# Designing a nanobody against a Haloferax DUSAM protein

The target is a DUSAM domain-containing protein from Haloferax, possibly just one domain of it.

Target sequence: MTDAVDLPVRVRDALTAAFGDAREAIRSGDTETARECTEKASRILQHKVPPSPLKEQLKHGLAAVERTVADEPLVASEYLRLMKQLLDE

Starting nanobody: QVQLAETGGGLVQPGGARTLSCAASESSIRFSVMGWYRQAPGKPRELVAEINRDGDTYYGDSLKGRFTISRDNAANTVNLQMNNLAPEDTALYYCNAVSRSGFDPRSYWGQGTQVTVSS

Computed backbone of the complex, before any changes:
Amino acid sequence: MTDAVDLPVRVRDALTAAFGDAREAIRSGDTETARECTEKASRILQHKVPPSPLKEQLKHGLAAVERTVADEPLVASEYLRLMKQLLDE
Amino acid sequence: QVQLAETGGGLVQPGGARTLSCAASESSIRFSVMGWYRQAPGKPRELVAEINRDGDTYYGDSLKGRFTISRDNAANTVNLQMNNLAPEDTALYYCNAVSRSGFDPRSYWGQGTQVTVSS
């Protein structure tokens, strides 16, 4: 699947920061903060990322983080890592 | 089915050391990350340490540099060296590993091994 979306640097940086902050919160057991970070990422995705395969994949990953953050934190952390990788490619 | 088996738990005196080991039943499965969690009675489960396939590590904040995680990718094992143990380290220690199937990571948990630090 080809990703052709060219994101402004500020959008890419904001998403990367939100994913990193969520991951740090998960590692410290702070699921409330982790959810706040992923909700912020969802709003950025909705408003600043055009329709694209990248957008759909990030929506999938954010939904999966929401489902897993409480009971499978290492899984949630891995979703966040994969989403950061998508932004770098 | 892949299973994780922990060993190395038991009773230890304050200031003592222990190495926990966790082995996967199959060496062919590729885990992107392996780690250890612990849970004391009546307390939430907390991260002890995680290590990815490249050897990058992350440790829980409460460990104060006393614990070291390592892994052997070929053997599909992860170890936790615990030093200067204190009563607050008493807990059930769980091995956790994550493999990928496309973009959907899958989690595997061990049964847990008890570490008890006598007061």
């Amino acid at each position: 699947m080809t990703d052709a979306v060219d994101l402004p640097v500020r959008v890419r940086d904001a998403l990367t920061a939100a994913f990193g902050d969520a991951r740090e919160a998960i590692r410290s057991g702070d699921t409330e903060t982790a959810r706040e970070c992923t909700e912020k990422a969802s709003r950025i995705l909705q408003h600043k990322v055009p329709p694209s395969p990248l957008k759909e994949q990030l929506k999938h990953g954010l939904a999966a983080v929401e489902r897993t953050v409480a009971d499978e934190p290492l899984v949630a952390s891995e979703y966040l890592r994969l989403m950061k990788q998508l932004l770098d490619e | 089915q892949v299973q994780l088996a922990e060993t190395g738990g038991g009773l230890v005196q304050p200031g003592g050391a222990r190495t926990l080991s966790c082995a996967a039943s199959e060496s062919s499965i590729r885990f992107s990350v392996m780690g250890w969690y612990r849970q004391a009675p009546g307390k939430p489960r907390e991260l002890v340490a995680e290590i990815n396939r490249d050897g990058d590590t992350y440790y829980g904040d409460s460990l104060k540099g006393r614990f070291t995680i390592s892994r052997d990718n070929a053997a599909n094992t992860v170890n936790l060296q615990m030093n200067n143990l204190a009563p607050e380290d008493t807990a059930l220690y769980y091995c956790n590993a994550v493999s990928r199937s496309g973009f959907d990571p899958r989690s595997y948990w061990g049964q847990g091994t008890q570490v008890t630090v006598s007061s």

The target's site includes helical residues Arg27, Gln57 and His60, a loop ending at Glu72, and a helical face spanning Pro73 to Leu86. Numbering is sequential along each chain, without an antibody scheme.

All structures and binding effects here are computed, not measured. Each variant makes substitutions in the parent sequence, the best nanobody so far.

## Tyr58Lys, Asn96Trp and Phe103Tyr

Problem: Is a gain, a loss or no change predicted from these substitutions?

Solution: A large loss. In the parent sequence, Tyr58 rests against target Arg27, Asn96 against target Leu74, and Phe103 against target Gln57 and Leu86. The variant cannot be placed reliably, and no single substitution can be blamed.

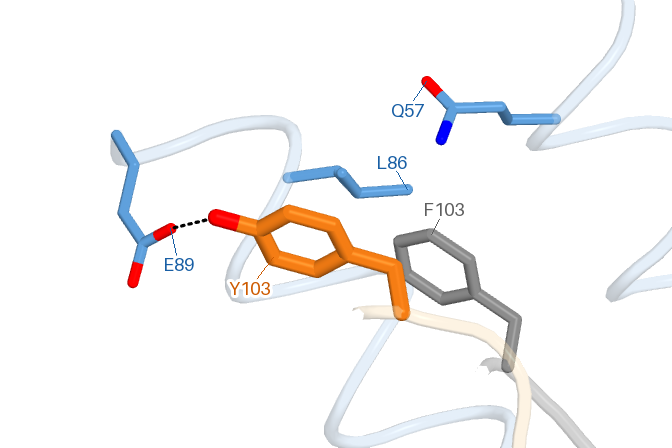
Phe103Tyr, with the old side chain gray, the new one orange, and target Gln57, Leu86 and Glu89 blue. Here and below, any dashes link polar atoms that lie close in one sampled model; some don't hold up in repeat predictions, and the text doesn't count them.

## Tyr58Arg

Problem: Should Tyr58Arg be considered a predicted downgrade?

Solution: Yes, a severe one. A positive side chain replaces the CDR2 ring lying against target Arg27, and no dependable binding arrangement emerges. Aromatic rings pair well with arginine, so losing the ring may matter, perhaps compounded by repulsion.

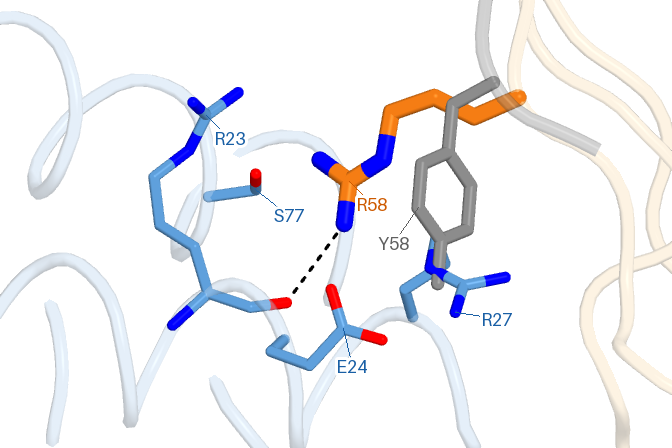
Tyr58Arg with target Arg23, Glu24 and Arg27.

## Ser32Trp, Val98Leu and Arg100Met

Problem: Is predicted binding better after these substitutions, or not?

Solution: Not better, and much worse. Trp32 loses serine's hydrogen bond to target Glu78. Leu98 moves from target Leu74 and Glu78 to Val75, while Met100 covers target Glu78, Tyr79 and Leu82. The nanobody shifts, possibly to accommodate added bulk, and its Glu50 loses a salt bridge to target Arg27.

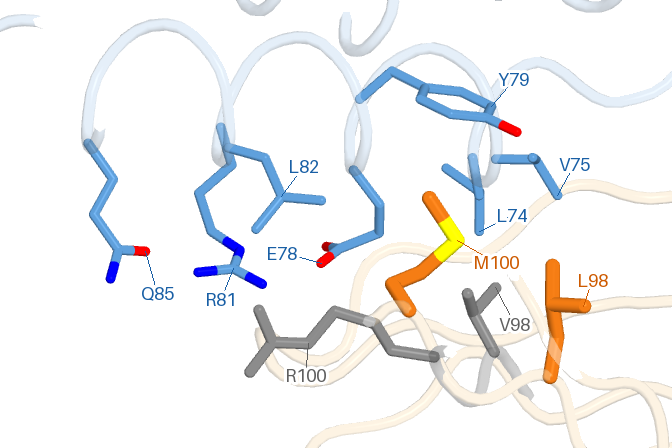
Arg100Met and Val98Leu with target Val75, Glu78, Tyr79 and Leu82.

## Arg100Trp

Problem: Should Arg100Trp be avoided?

Solution: No, it boosts predicted binding. In CDR3, Arg100 touches target Leu82 but sits near the similarly charged target Arg81. Tryptophan removes that pairing and spreads across target Glu78, Tyr79 and Leu82. This apparently outweighs losses elsewhere, including binder Asp104's hydrogen bond to target His60. Trp100 is carried forward.

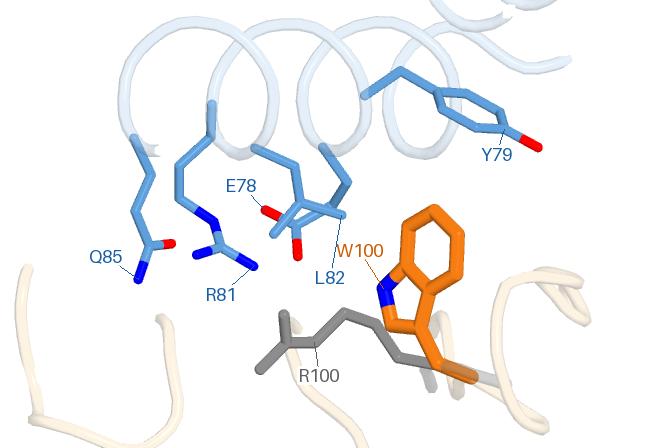
Arg100Trp with target Glu78, Tyr79, Arg81 and Leu82.

## Gly35Pro, Phe103Asn and Pro105Asp

Problem: Which direction does predicted binding move with these substitutions?

Solution: Sharply downward, leaving no trustworthy model of the complex. Binder Gly35 and Phe103 only graze the target, whereas Pro105 sits against target Val75 and Tyr79. Aspartate may suit that nonpolar patch poorly, and Pro35 may strain the nanobody's backbone, but the effects cannot be separated.

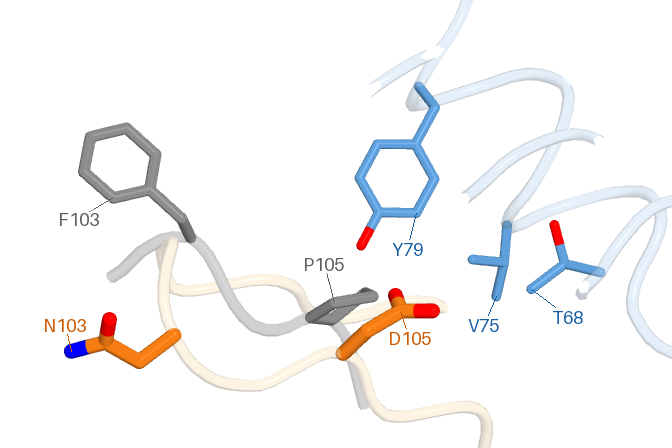
Pro105Asp and Phe103Asn, overlaid on the parent's pose, with target Thr68, Val75 and Tyr79.

## Tyr58Ser

Problem: Is a gain, a loss or no change expected from Tyr58Ser?

Solution: A large loss, with no reliable placement. In this parent sequence, Tyr58 leans on target Arg27 and hydrogen-bonds to target Glu24. Serine keeps a hydroxyl but probably cannot replace the ring's broad surface.

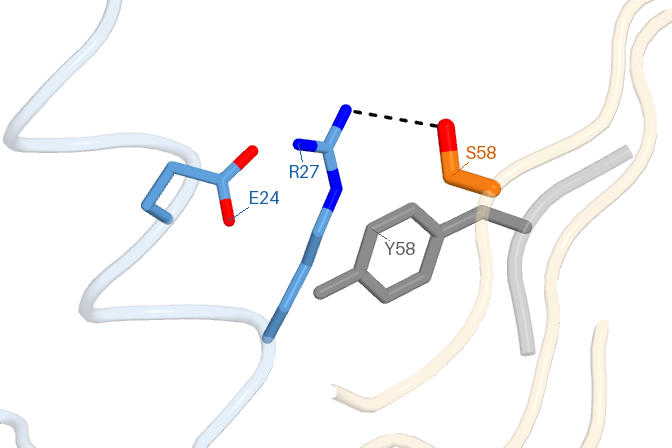
Tyr58Ser with target Glu24 and Arg27.

## Val33Ile

Problem: Does Val33Ile count as a predicted downgrade?

Solution: No, essentially a lateral move. Both side chains at this CDR1 position touch target Leu74 and Glu78, so the extra carbon seems tolerated without adding anything. The parent sequence keeps valine.

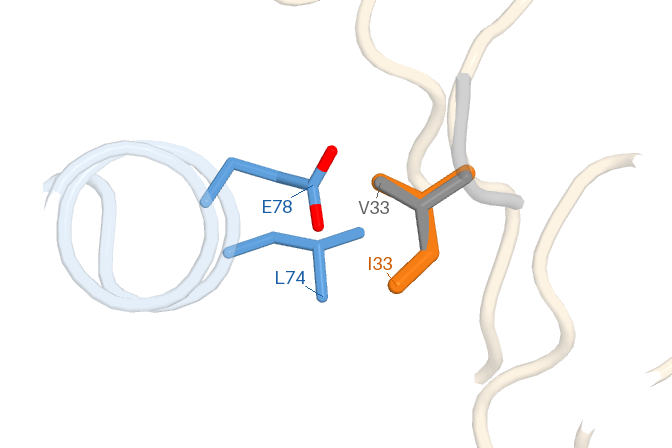
Val33Ile with target Leu74 and Glu78.

## Arg53Tyr, Asp56Ser and Pro105Leu

Problem: Is modelled binding better after these substitutions, or not?

Solution: Better, yes. Leu105 keeps proline's contacts with target Val75 and Tyr79 and adds Glu78. Unlike proline, it has a backbone NH, and its backbone now hydrogen-bonds to target Tyr79. Binder Asp104 regains target His60, while binder Trp100 retains only target Leu82. Binder positions 53 and 56 make no lasting contact before or after, so Leu105 is a plausible but unproven cause. All three are carried forward.

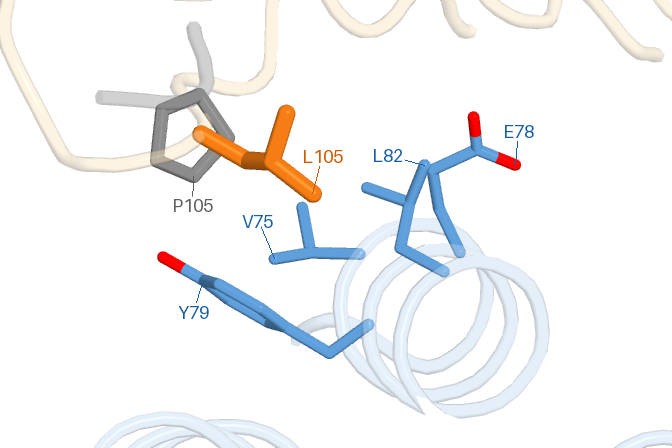
Pro105Leu with target Val75, Glu78, Tyr79 and Leu82.

## Tyr58Asp

Problem: Should Tyr58Asp be avoided?

Solution: Yes, predicted binding drops steeply. Aspartate could in principle pair with target Arg27, yet no convincing complex results. Opposite charge is apparently no replacement for tyrosine's ring.

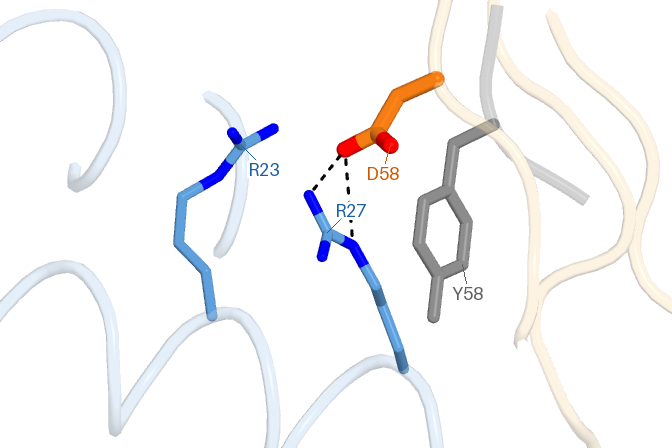
Tyr58Asp with target Arg23 and Arg27.

## Tyr58Asn

Problem: Which way does computed binding move with Tyr58Asn?

Solution: Far downward. With a neutral amide replacing the ring against target Arg27, placement is again uncertain. This points to the missing ring more than to charge.

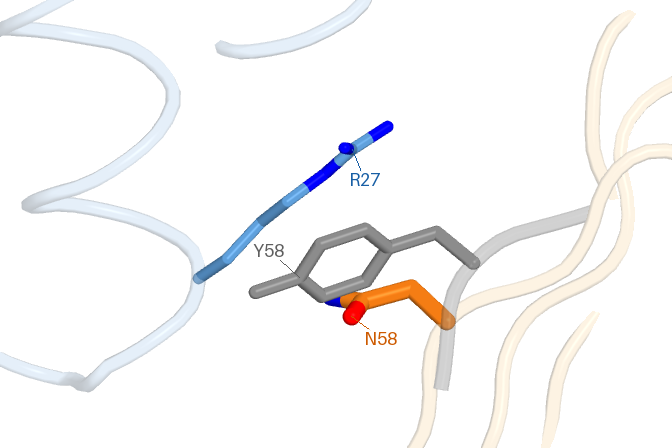
Tyr58Asn with target Arg27.

## Tyr58Phe, Trp100Arg and Leu105Tyr

Problem: Gain, loss or no change in predicted binding from these substitutions?

Solution: Gain. Phe58 still lies against target Arg27, suggesting the hydroxyl is dispensable, and Arg100 keeps tryptophan's contact with target Leu82. Tyr105 trades target Val75 for Leu82, retains leucine's other contacts and adds a hydrogen bond to target Glu78's backbone. That may explain the gain, though no substitution is isolated. All three enter the parent sequence.

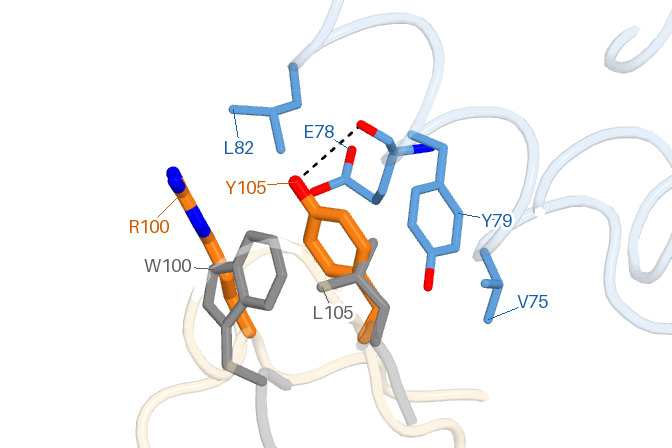
Leu105Tyr and Trp100Arg with target Val75, Glu78, Tyr79 and Leu82.

## Phe58Tyr, Arg100Trp and Tyr105Ala

Problem: Should this variant be considered a predicted downgrade?

Solution: No, roughly a lateral move. Tyr58 keeps the contact with target Arg27. Ala105 touches only target Tyr79, preserving the backbone hydrogen bond, while Trp100 covers target Glu78, Tyr79 and Leu82. One large ring seems to compensate for the other. The parent sequence stands.

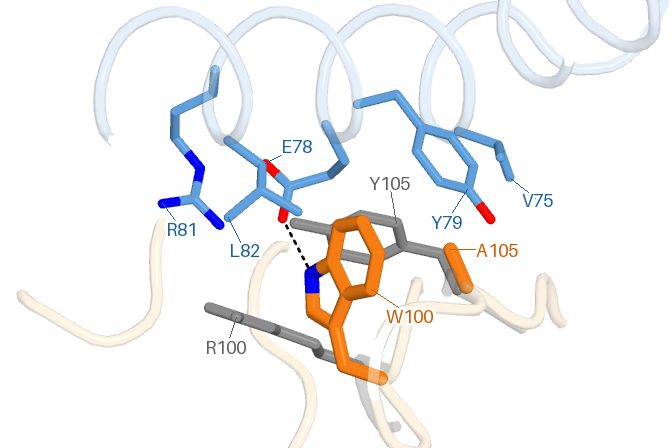
Tyr105Ala and Arg100Trp with target Glu78, Tyr79 and Leu82.

## Val33Ser, Arg100Tyr and Tyr105Ile

Problem: Is binding expected to be better after these substitutions, or not?

Solution: No, it is predicted to be far worse. Ser33 trades packing against target Glu78 for a hydrogen bond, and Tyr100 hydrogen-bonds to target Glu78 and Arg81. Ile105 touches target Val75, Glu78 and Tyr79, but neither it nor Tyr100 reaches target Leu82. The new polar contacts may not repay the lost nonpolar ones.

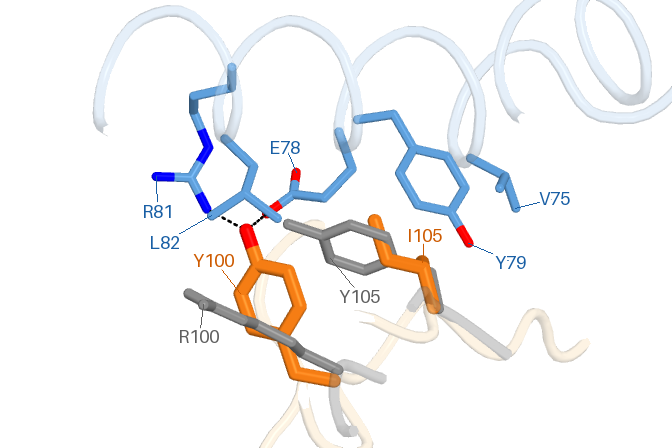
Tyr105Ile and Arg100Tyr with target Glu78, Tyr79, Arg81 and Leu82.

## Val98Trp

Problem: Should Val98Trp be avoided?

Solution: Yes, modelled binding falls sharply. Valine fits against target Leu74 and Val75, whereas tryptophan meets target Glu72 and Val75. Binder Phe103 gains contacts, but hydrogen bonds vanish from binder Arg45 to target Asp71 and from binder Asp104 to target His60 and Tyr79. The bulky ring probably displaces its neighbours.

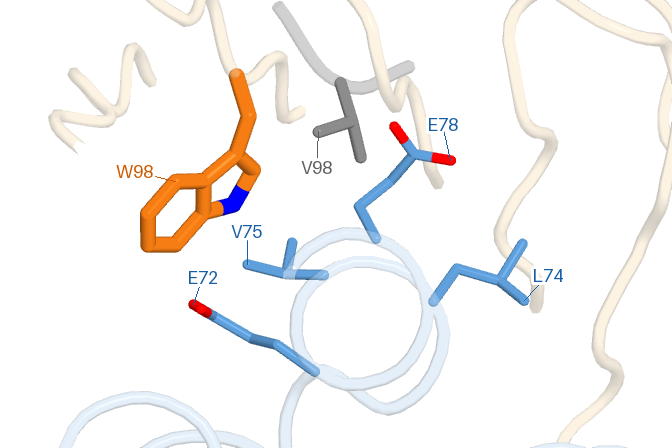
Val98Trp with target Glu72, Leu74 and Val75.

## Asn96Arg

Problem: Which direction does predicted binding move with Asn96Arg?

Solution: Steeply downward. Asn96, at the base of CDR3, touches target Leu74. A long, charged side chain may not fit beside that leucine, though there is no reliable structure to show it.

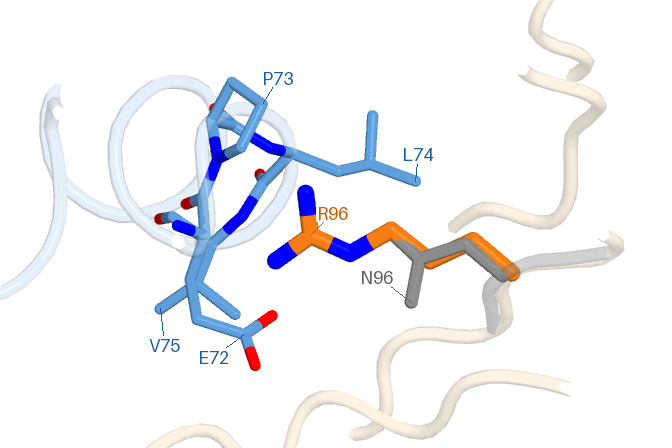
Asn96Arg, overlaid on the parent's pose, with target Glu72, Pro73, Leu74 and Val75.

## Tyr53Arg, Phe58Tyr and Tyr105Pro

Problem: Is a gain, a loss or no change computed for these substitutions?

Solution: A large loss. Binder position 53 still lacks a stable contact, and Tyr58 still meets target Arg27. Pro105 touches target Glu78, Tyr79 and Leu82 but forfeits tyrosine's hydrogen bonds, and binder Arg100 again approaches target Arg81. Both effects plausibly contribute.

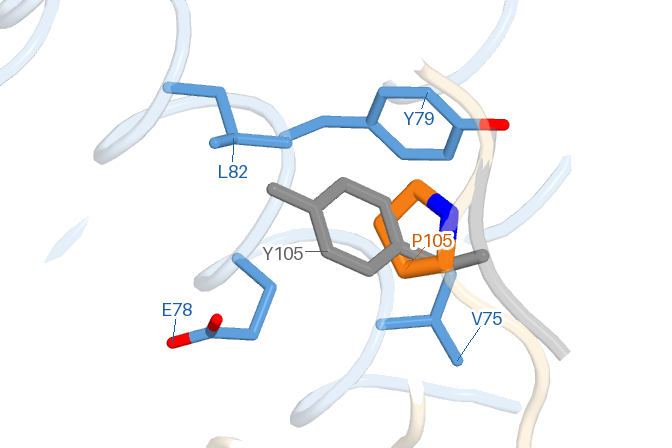
Tyr105Pro with target Glu78, Tyr79 and Leu82.

## Ser32Gly, Tyr105Glu and Ser107Arg

Problem: Is this variant a predicted downgrade from the parent sequence?

Solution: Yes, a major one. Glu105 forms a salt bridge with target Arg67, and Arg107 replaces serine's hydrogen bond to target Glu72 with another salt bridge. However, Gly32 loses the hydrogen bond to target Glu78, Glu105 leaves target Glu78 and Leu82, and the nanobody shifts. The charge pairs seem insufficient compensation.

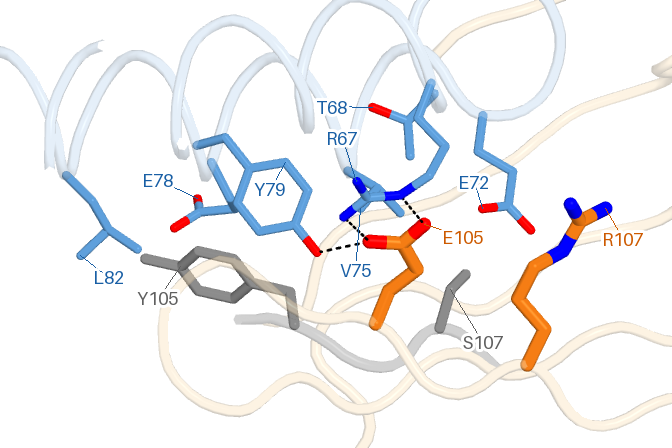
Tyr105Glu and Ser107Arg with target Arg67, Glu72, Glu78 and Tyr79.

## What this target wants

The best design carries Arg53Tyr, Asp56Ser, Tyr58Phe and Pro105Tyr, and is predicted to bind far better than the starting nanobody.

Final sequence: QVQLAETGGGLVQPGGARTLSCAASESSIRFSVMGWYRQAPGKPRELVAEINYDGSTFYGDSLKGRFTISRDNAANTVNLQMNNLAPEDTALYYCNAVSRSGFDYRSYWGQGTQVTVSS

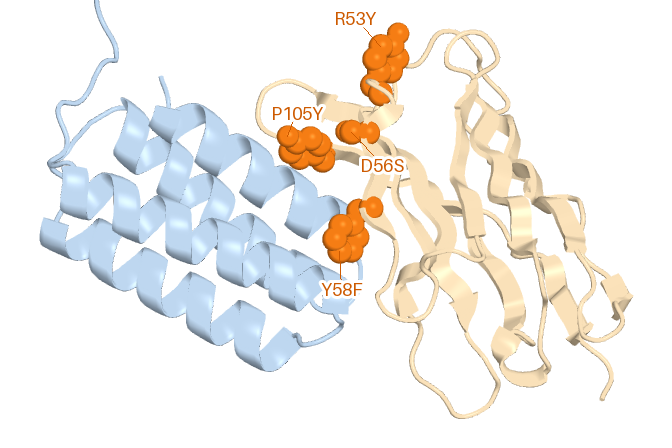
The final complex, with the target pale blue, the binder pale orange and side chains that differ from the start as orange spheres.

The predictions favor tyrosine or phenylalanine at binder position 58, against target Arg27. They also favor a large ring over target Glu78, Tyr79 and Leu82, supplied by binder Tyr105 or Trp100, and a backbone at 105 that can hydrogen-bond to target Tyr79.

Compact binder residues at 33, 96 and 98 suit the surface around target Leu74. The favored interface also keeps polar links from binder to target: Ser32 to Glu78, Glu50 to Arg27, Asp104 to His60 and Tyr79, and Ser107 and Trp109 to Glu72.

In the binder, the predictions argue against removing the ring at 58, placing arginine at 96 or tryptophan at 98, and giving up close packing for new polar contacts.